Student: This site has a phenylalanine on a strand beside a helix, with lysines and an arginine around it. The target is small ubiquitin-related modifier (SUMO) from Lophotrochozoa: MSEEHKKDEKKDSEHINLKVSGQDGSVVLFKIKRHTPLRKLMQAYIDRTGAKKEQLRFRFDGSVINEDDTPAGLDMEDGDAIDAFQAQTGGGSN

The starting nanobody, numbered sequentially rather than by an antibody scheme, is: DVQLQESGGGLVQAGGSLRLSCAASGSSVFGFLSGWWRQAPGKEREFVARIYFDGDTTLADSVKGRFTISIDSAENTLALQMNRLKPEDTAVYYCFADDDDDYWGQGTQVTVSS

Structure prediction before any mutation:
Amino acid sequence: MSEEHKKDEKKDSEHINLKVSGQDGSVVLFKIKRHTPLRKLMQAYIDRTGAKKEQLRFRFDGSVINEDDTPAGLDMEDGDAIDAFQAQTGGGSN
Amino acid sequence: DVQLQESGGGLVQAGGSLRLSCAASGSSVFGFLSGWWRQAPGKEREFVARIYFDGDTTLADSVKGRFTISIDSAENTLALQMNRLKPEDTAVYYCFADDDDDYWGQGTQVTVSS
Repeated sequence: MSEEHKKDEKKDSEHINLKVSGQDGSVVLFKIKRHTPLRKLMQAYIDRTGAKKEQLRFRFDGSVINEDDTPAGLDMEDGDAIDAFQAQTGGGSN
Repeated sequence: DVQLQESGGGLVQAGGSLRLSCAASGSSVFGFLSGWWRQAPGKEREFVARIYFDGDTTLADSVKGRFTISIDSAENTLALQMNRLKPEDTAVYYCFADDDDDYWGQGTQVTVSS
């Protein structure tokens, strides 16, 4: 009884820790609620890194993240990683 | 349900210092992006400072070098240290948190007399 009540009382149980890894090896940490639209995280990453959104893609578990996805909708868990990488335009095979 | 509550405002002479604090009641909302805006009489609300959970910060040019923003993760509070205050810093200061939703405080008056 008290163990489950304590889990429900943990306010940070609604937030999960996510990291966004860039291709340059950089890591930016975010802590967001499970129902927060991931567009907020993607925009914050762009704002903090100075990158342009049209040049970046965000991927979780092999799939591209869309702006209206949420951590809950993608079954993200605490400590999960998101990959940020530049869109592959015609020169990427070189 | 979540309420942001500012404290630490007041009257101070030019050159003085104040420390504003913002606490969330009910639930923590400082996990993503937080900051301070201010509004002087007859002016639009203007950005002062923002901070991300990992400590990355941005300050407005008009306060850079004088103001410092921080989060105390253990206390779930947001703070703004204001040094070398000038009369033009006189305004109502609002804390905000951008998390699952947008949360704003009621504002605290800071008045800097010359």

How do they meet?

Tutor: All structures and binding effects here come from computing and assessing modelled interfaces, with nothing measured. That phenylalanine is the target's F30. The binder's F32, in CDR1, rests against it and against target I32, K40, L41 and A44. CDR2 reaches target K31, A44 and R48, while CDR3 aspartates meet H15, K33, H35 and K40.

Student: How is binding affected by D54→Q/D56→E/D99→E?

Tutor: Negatively, by prediction. Binder D54 and D56 originally form salt bridges with target R48, and D99 hydrogen-bonds to target H15. The mutant has no reliable pose. Removing a charge and lengthening two acids may disturb those pairings, but their effects can't be separated. We keep the start as the working design.

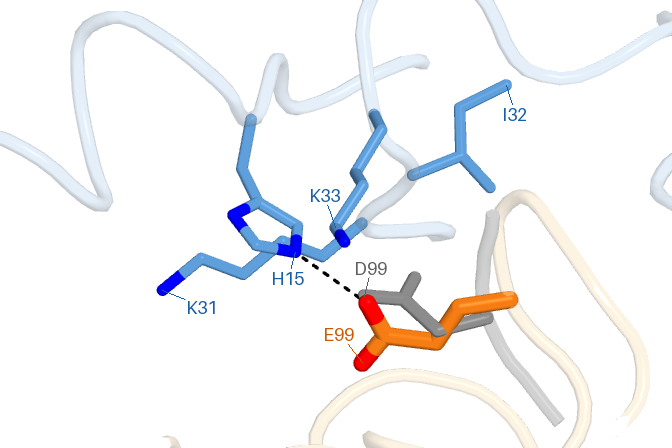
Binder D99→E near target H15, K31 and K33, with the old side chain gray, the new one orange and target residues blue. In every panel, a dashed line is a polar contact in that particular model; the text follows the consensus of the predictions, so the two can differ.

Student: Briefly, what is the expected effect of Y52→W?

Tutor: Essentially none is expected. Either ring at this CDR2 position lies against target A44 and R48, so the larger one seems to fit without adding much. We keep tyrosine.

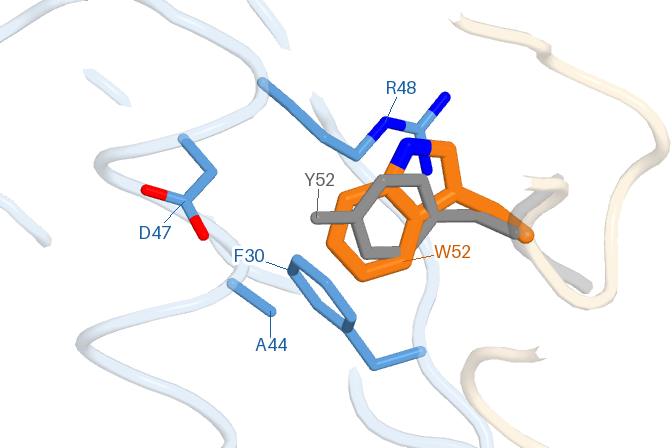
Binder Y52→W beside target A44, D47 and R48.

Student: Does the F53→Y mutant hold the target more tightly?

Tutor: Seemingly not; its predicted grip stays similar. The CDR2 ring still leans on target K31, and its new hydroxyl hydrogen-bonds to target N17. Binder D99 stops nestling against target H15, perhaps offsetting that gain. Phenylalanine stays.

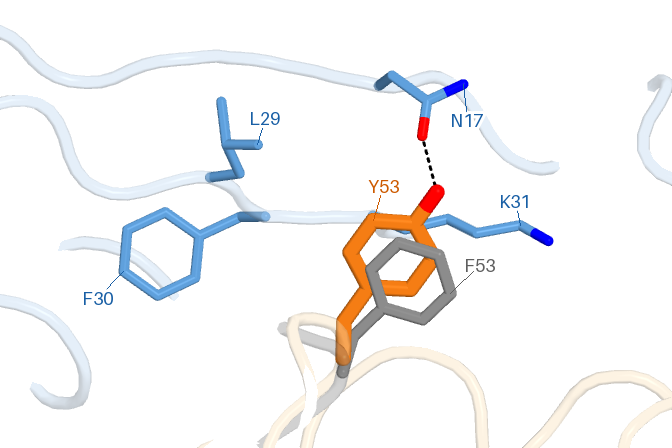
Binder F53→Y beside target N17 and K31.

Student: How does Y52→K affect binding?

Tutor: Negatively, in the prediction, and no dependable pose emerges. Lysine would replace the ring covering target A44 and R48 with a positive charge next to that arginine. That may explain why it fares worse than either aromatic residue.

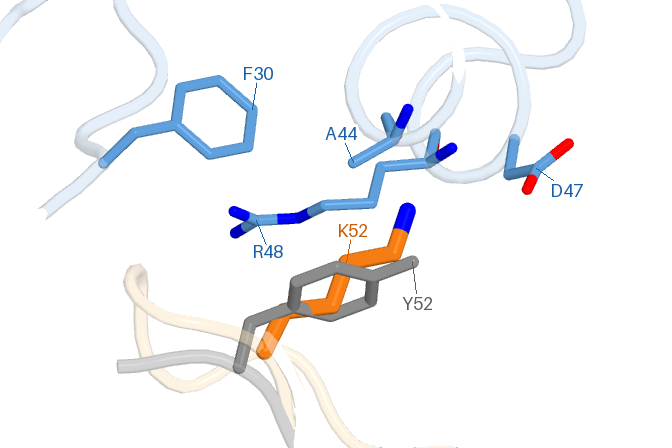
Binder Y52→K, laid onto the earlier pose, near target A44 and R48.

Student: What should I expect from S28→G/F53→W/D54→V?

Tutor: Expect diminished binding. In the working design, S28 in CDR1 only grazes target D12, H15 and K33, F53 lies on target K31, and D54 pairs with target R48. Valine cannot make that salt bridge, but with three replacements and an uncertain pose, the cause stays open.

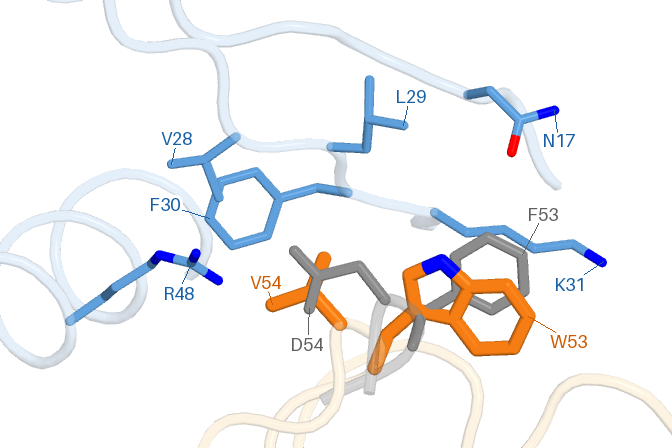
Binder F53→W and D54→V near target V28, F30, K31 and R48.

Student: Does G31→Y/F32→Y/Y52→M tighten the hold?

Tutor: Seemingly not; the predicted grip loosens, and the binder can't be placed with confidence. The mutant adds bulk where binder G31 skims target K31, brings a hydroxyl to the oily patch around target F30, and removes the ring beside target R48. Any of these could contribute.

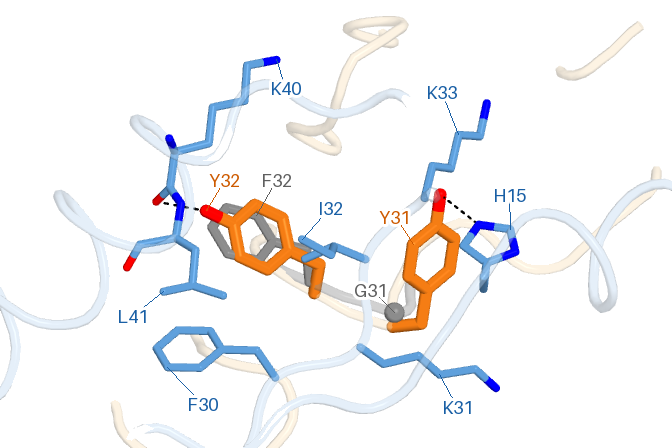
Binder G31→Y and F32→Y near target F30, K31, K40 and L41.

Student: How is binding affected by F32→A?

Tutor: Negatively, as modelled, with no trustworthy pose. Alanine's methyl group probably cannot fill the space that phenylalanine occupies among target F30, I32, K40, L41 and A44.

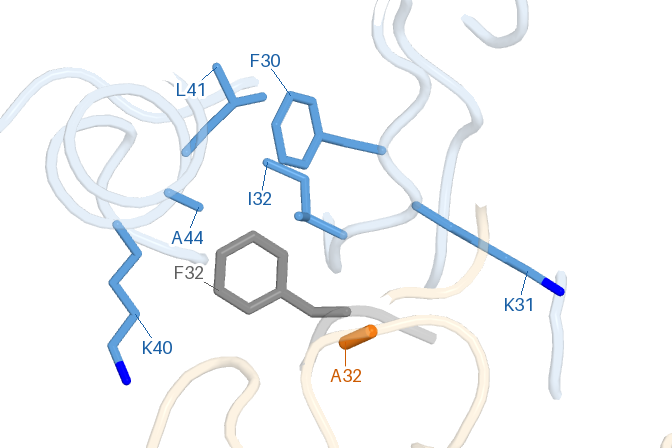
Binder F32→A, laid onto the earlier pose, near target F30, I32, L41 and A44.

Student: And the expected effect of F32→L?

Tutor: It is expected to enhance binding greatly. Leucine touches the same target residues as phenylalanine, but its surroundings shift. The backbones of binder S28 and G31 now hydrogen-bond to target H15 and the target K31 backbone, respectively, and binder D54 meets target V28. Binder Y52 leaves target A44, and D99 loses its bond to target H15.

My inference is that leucine fills the patch, unlike alanine, yet lets CDR1 settle closer than a rigid ring allows. This becomes the working design.

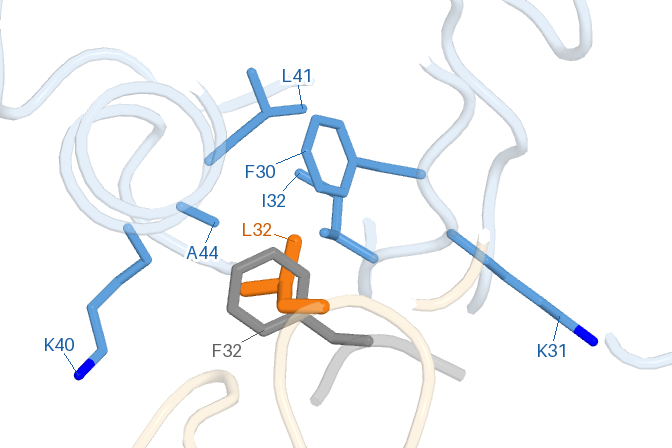
Binder F32→L among target F30, I32, K40, L41 and A44.

Student: Does the G31→T mutant hold on more tightly?

Tutor: Seemingly not; its predicted grip loosens sharply. Threonine still hydrogen-bonds to the target K31 backbone, but glycine's backbone-to-backbone link is gone. So are the contacts of binder S28 with target H15, L32 with target L41, and F53 with target K31. A side chain here probably displaces the loop.

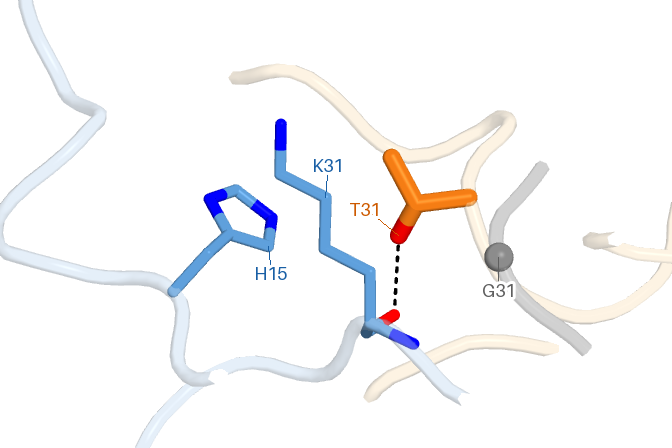
Binder G31→T beside target H15 and K31.

Student: How is binding affected by D98→Q/D100→L/D101→N?

Tutor: Very negatively, by prediction, and the pose is unresolved. In CDR3, D98 normally pairs with target K40 and D100 with target K33, while D101 has no lasting partner. Neutralizing all three plausibly spoils the match to this positive surface, though no single replacement can be blamed.

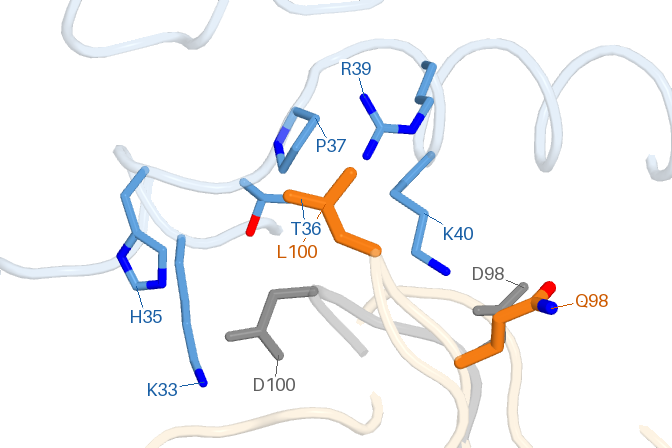
Binder D98→Q and D100→L, laid onto the earlier pose, near target K33, T36 and K40.

Student: What is S27→N/S28→Q/G31→E expected to do?

Tutor: Diminish binding greatly, the prediction says. The binder's original residues hydrogen-bond to target E14, H15 and K31, respectively. Those bonds all disappear: N27 rests on target K33, Q28 makes only glancing contact, and E31 lies against target K31 without a salt bridge. Binder L32 also loses target L41. Together, the larger residues seem to unseat CDR1.

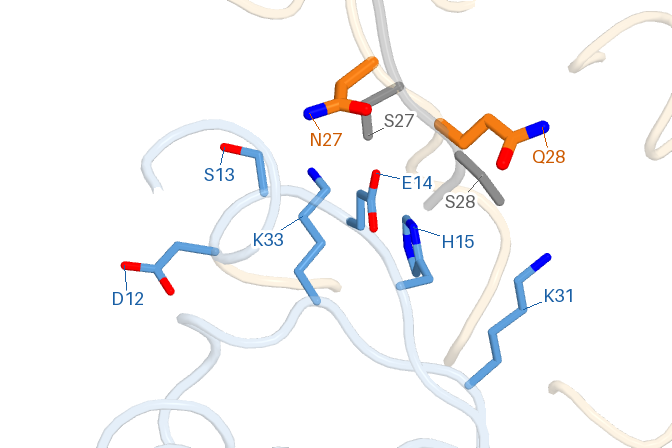
Binder S27→N and S28→Q near target E14, H15, K31 and K33.

Student: Does L33→Q give a tighter hold?

Tutor: Seemingly not; the modelled grip stays similar. Binder L33 has no consistent partner, whereas glutamine hydrogen-bonds to D47 on the target's helix. Such a bond may merely replace one with water. Leucine stays.

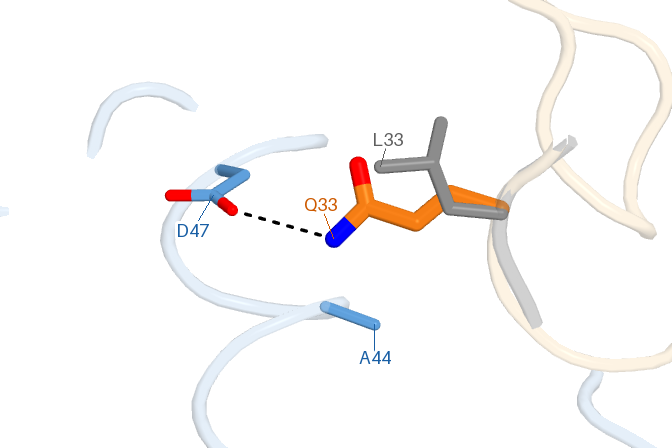
Binder L33→Q near target A44 and D47.

Student: How is binding affected by Y52→W/D56→G/D101→G?

Tutor: Positively, by prediction, and this becomes the working design. Binder Y52 touches target R48 and hydrogen-bonds to its backbone; W52 bonds to the target A44 backbone instead and spreads across A44, D47 and R48. G56 gives up the salt bridge to target R48, G101 brushes target K40, and binder L32 loses target I32 and A44.

Broader coverage of the helix may help, as may the glycines' flexibility. But Y52→W alone made little predicted difference in the starting design, so I can't assign the credit.

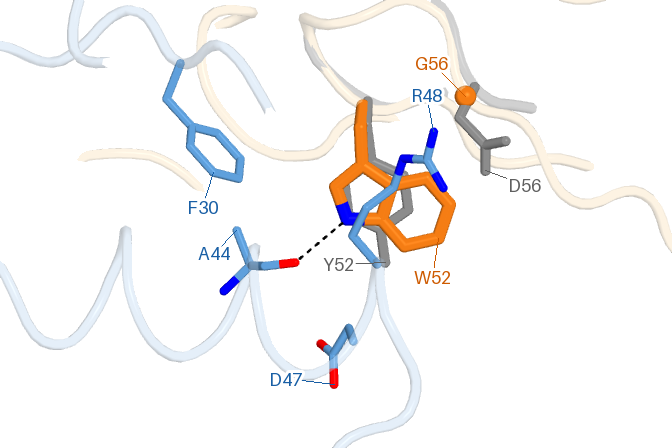
Binder Y52→W and D56→G near target A44, D47 and R48.

Student: What is the expected effect of D99→G?

Tutor: Binding is expected to fall steeply. Binder D99 only skirts target K31, K33, T36 and K40, glycine still skirts the last two, and binder L32 even regains target I32 and A44. The contacts don't explain the drop. Aspartate might attract the lysines from a distance or help hold CDR3 in shape.

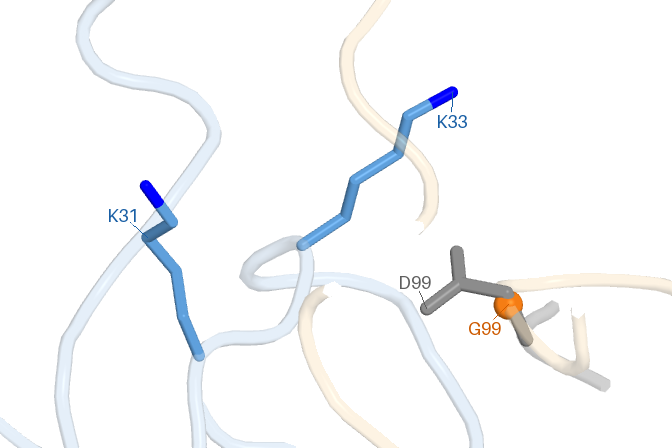
Binder D99→G near target K31 and K33.

Student: Does the S28→E/L32→Y/L33→N mutant grip more tightly?

Tutor: Seemingly not; its predicted hold is much looser. Binder E28 trades the backbone bond with target H15 for a salt bridge to target K31. Y32 reaches target I32 and A44 but loses L41, and N33 loses a faint touch on target D47. Binder G31 and W52 both lose their bonds to the target's backbone. New CDR3 bonds to target H15 and H35 apparently don't compensate.

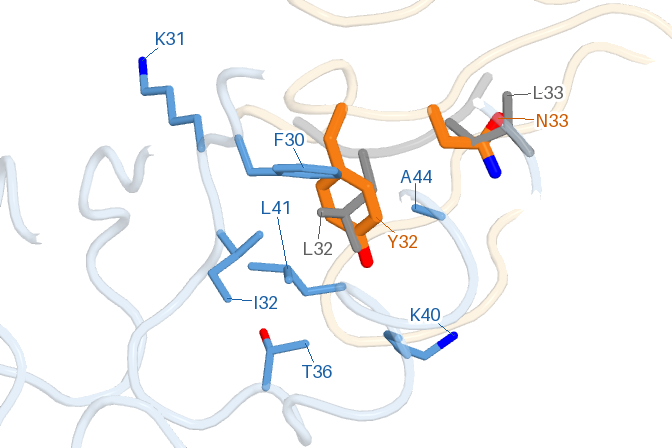
Binder L32→Y and L33→N near target F30, K40, L41 and A44.

Student: How does F53→W affect binding?

Tutor: It doesn't, really, in the prediction. Binder F53 now spans target L29, F30 and K31; tryptophan keeps the last two, while binder D54 slips off target V28. This strand seems to accept various aromatic rings without rewarding extra size. We keep phenylalanine.

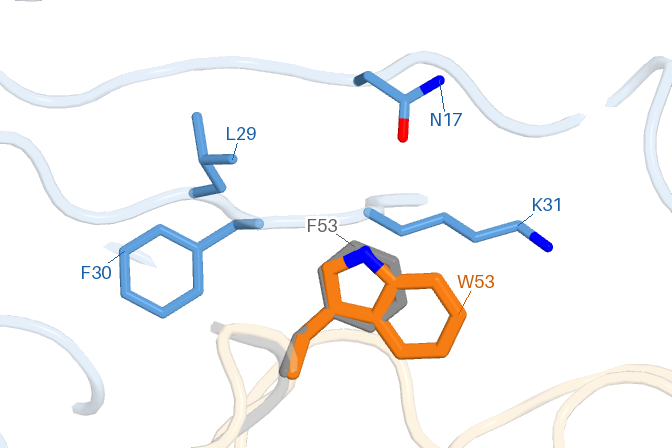
Binder F53→W beside target L29, F30 and K31.

Student: What should I expect from G31→D/F53→W/D54→Q?

Tutor: Expect greatly diminished binding. Binder D31 bonds to target H15 in place of glycine's backbone link to target K31, and the binder S28 backbone switches from target H15 to K33. W53 adds a bond to the target L29 backbone. Q54 moves to L29 too, abandoning target V28 and the R48 salt bridge. Since F53→W alone changes little, the other replacements are likelier causes.

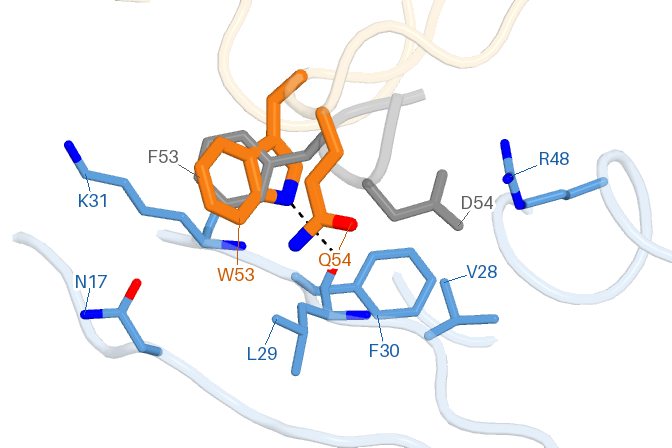
Binder F53→W and D54→Q near target V28, L29, K31 and R48.

Student: Does L32→Y alone hold the target more tightly?

Tutor: Seemingly not; the predicted grip loosens drastically, with no convincing pose. Leucine sits among target F30, K40 and L41. Tyrosine probably brings back phenylalanine's awkward bulk and adds a hydroxyl that is costly to bury.

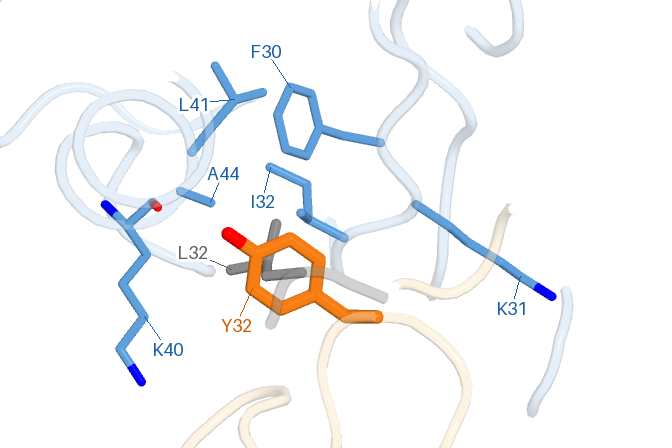
Binder L32→Y near target F30, K40 and L41.

Student: How is binding affected by D100→E?

Tutor: Negatively, by prediction. Both acids lie against target K33 and T36 and form a salt bridge with K33, so the contacts offer no explanation. The longer side chain may simply be costlier to hold still.

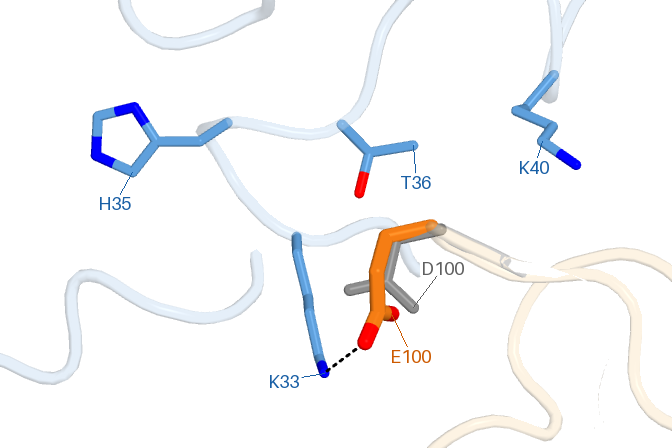
Binder D100→E beside target K33 and T36.

Student: Which design comes out best overall?

Tutor: The working design with F32→L/Y52→W/D56→G/D101→G. It has a confidently modelled interface and is predicted to bind far better than the start: DVQLQESGGGLVQAGGSLRLSCAASGSSVFGLLSGWWRQAPGKEREFVARIWFDGGTTLADSVKGRFTISIDSAENTLALQMNRLKPEDTAVYYCFADDDGDYWGQGTQVTVSS

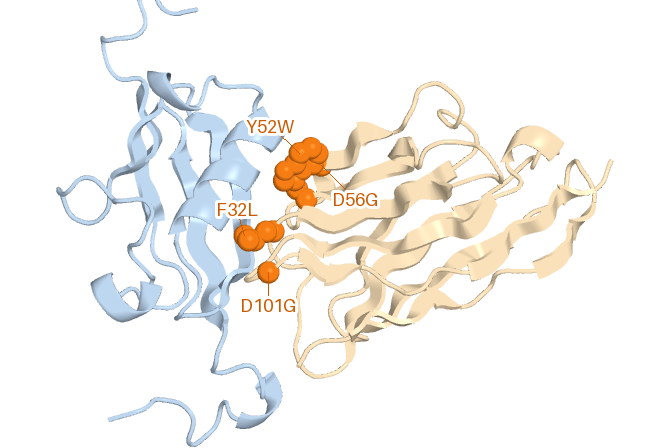
The final complex, with the target pale blue, the binder pale orange and side chains that differ from the start as orange spheres.

Student: So what does this target want from a binder?

Tutor: The predictions favor a medium-sized hydrophobic side chain against target F30, K40 and L41: leucine at binder position 32, ahead of phenylalanine, alanine or tyrosine. They favor glycine at binder 31, whose backbone pairs with target K31, and serines at 27 and 28 near target E14 and H15, though those serines are never replaced alone.

They also favor aromatic rings at binder 52, over the helix at target A44 and R48, and at binder 53, along target L29 to K31. Around this core, the best design keeps aspartates: binder D54 for target R48, D98 and D102 for target K40, D100 for target K33, and D99 despite its slight contact.

By these predictions, avoid a side chain at binder 31, lysine at 52, glycine at 99, glutamate at 100 and wholesale neutralization of CDR3. An extra hydrogen bond at the rim, as at binder 33 or 53, brings little expected benefit.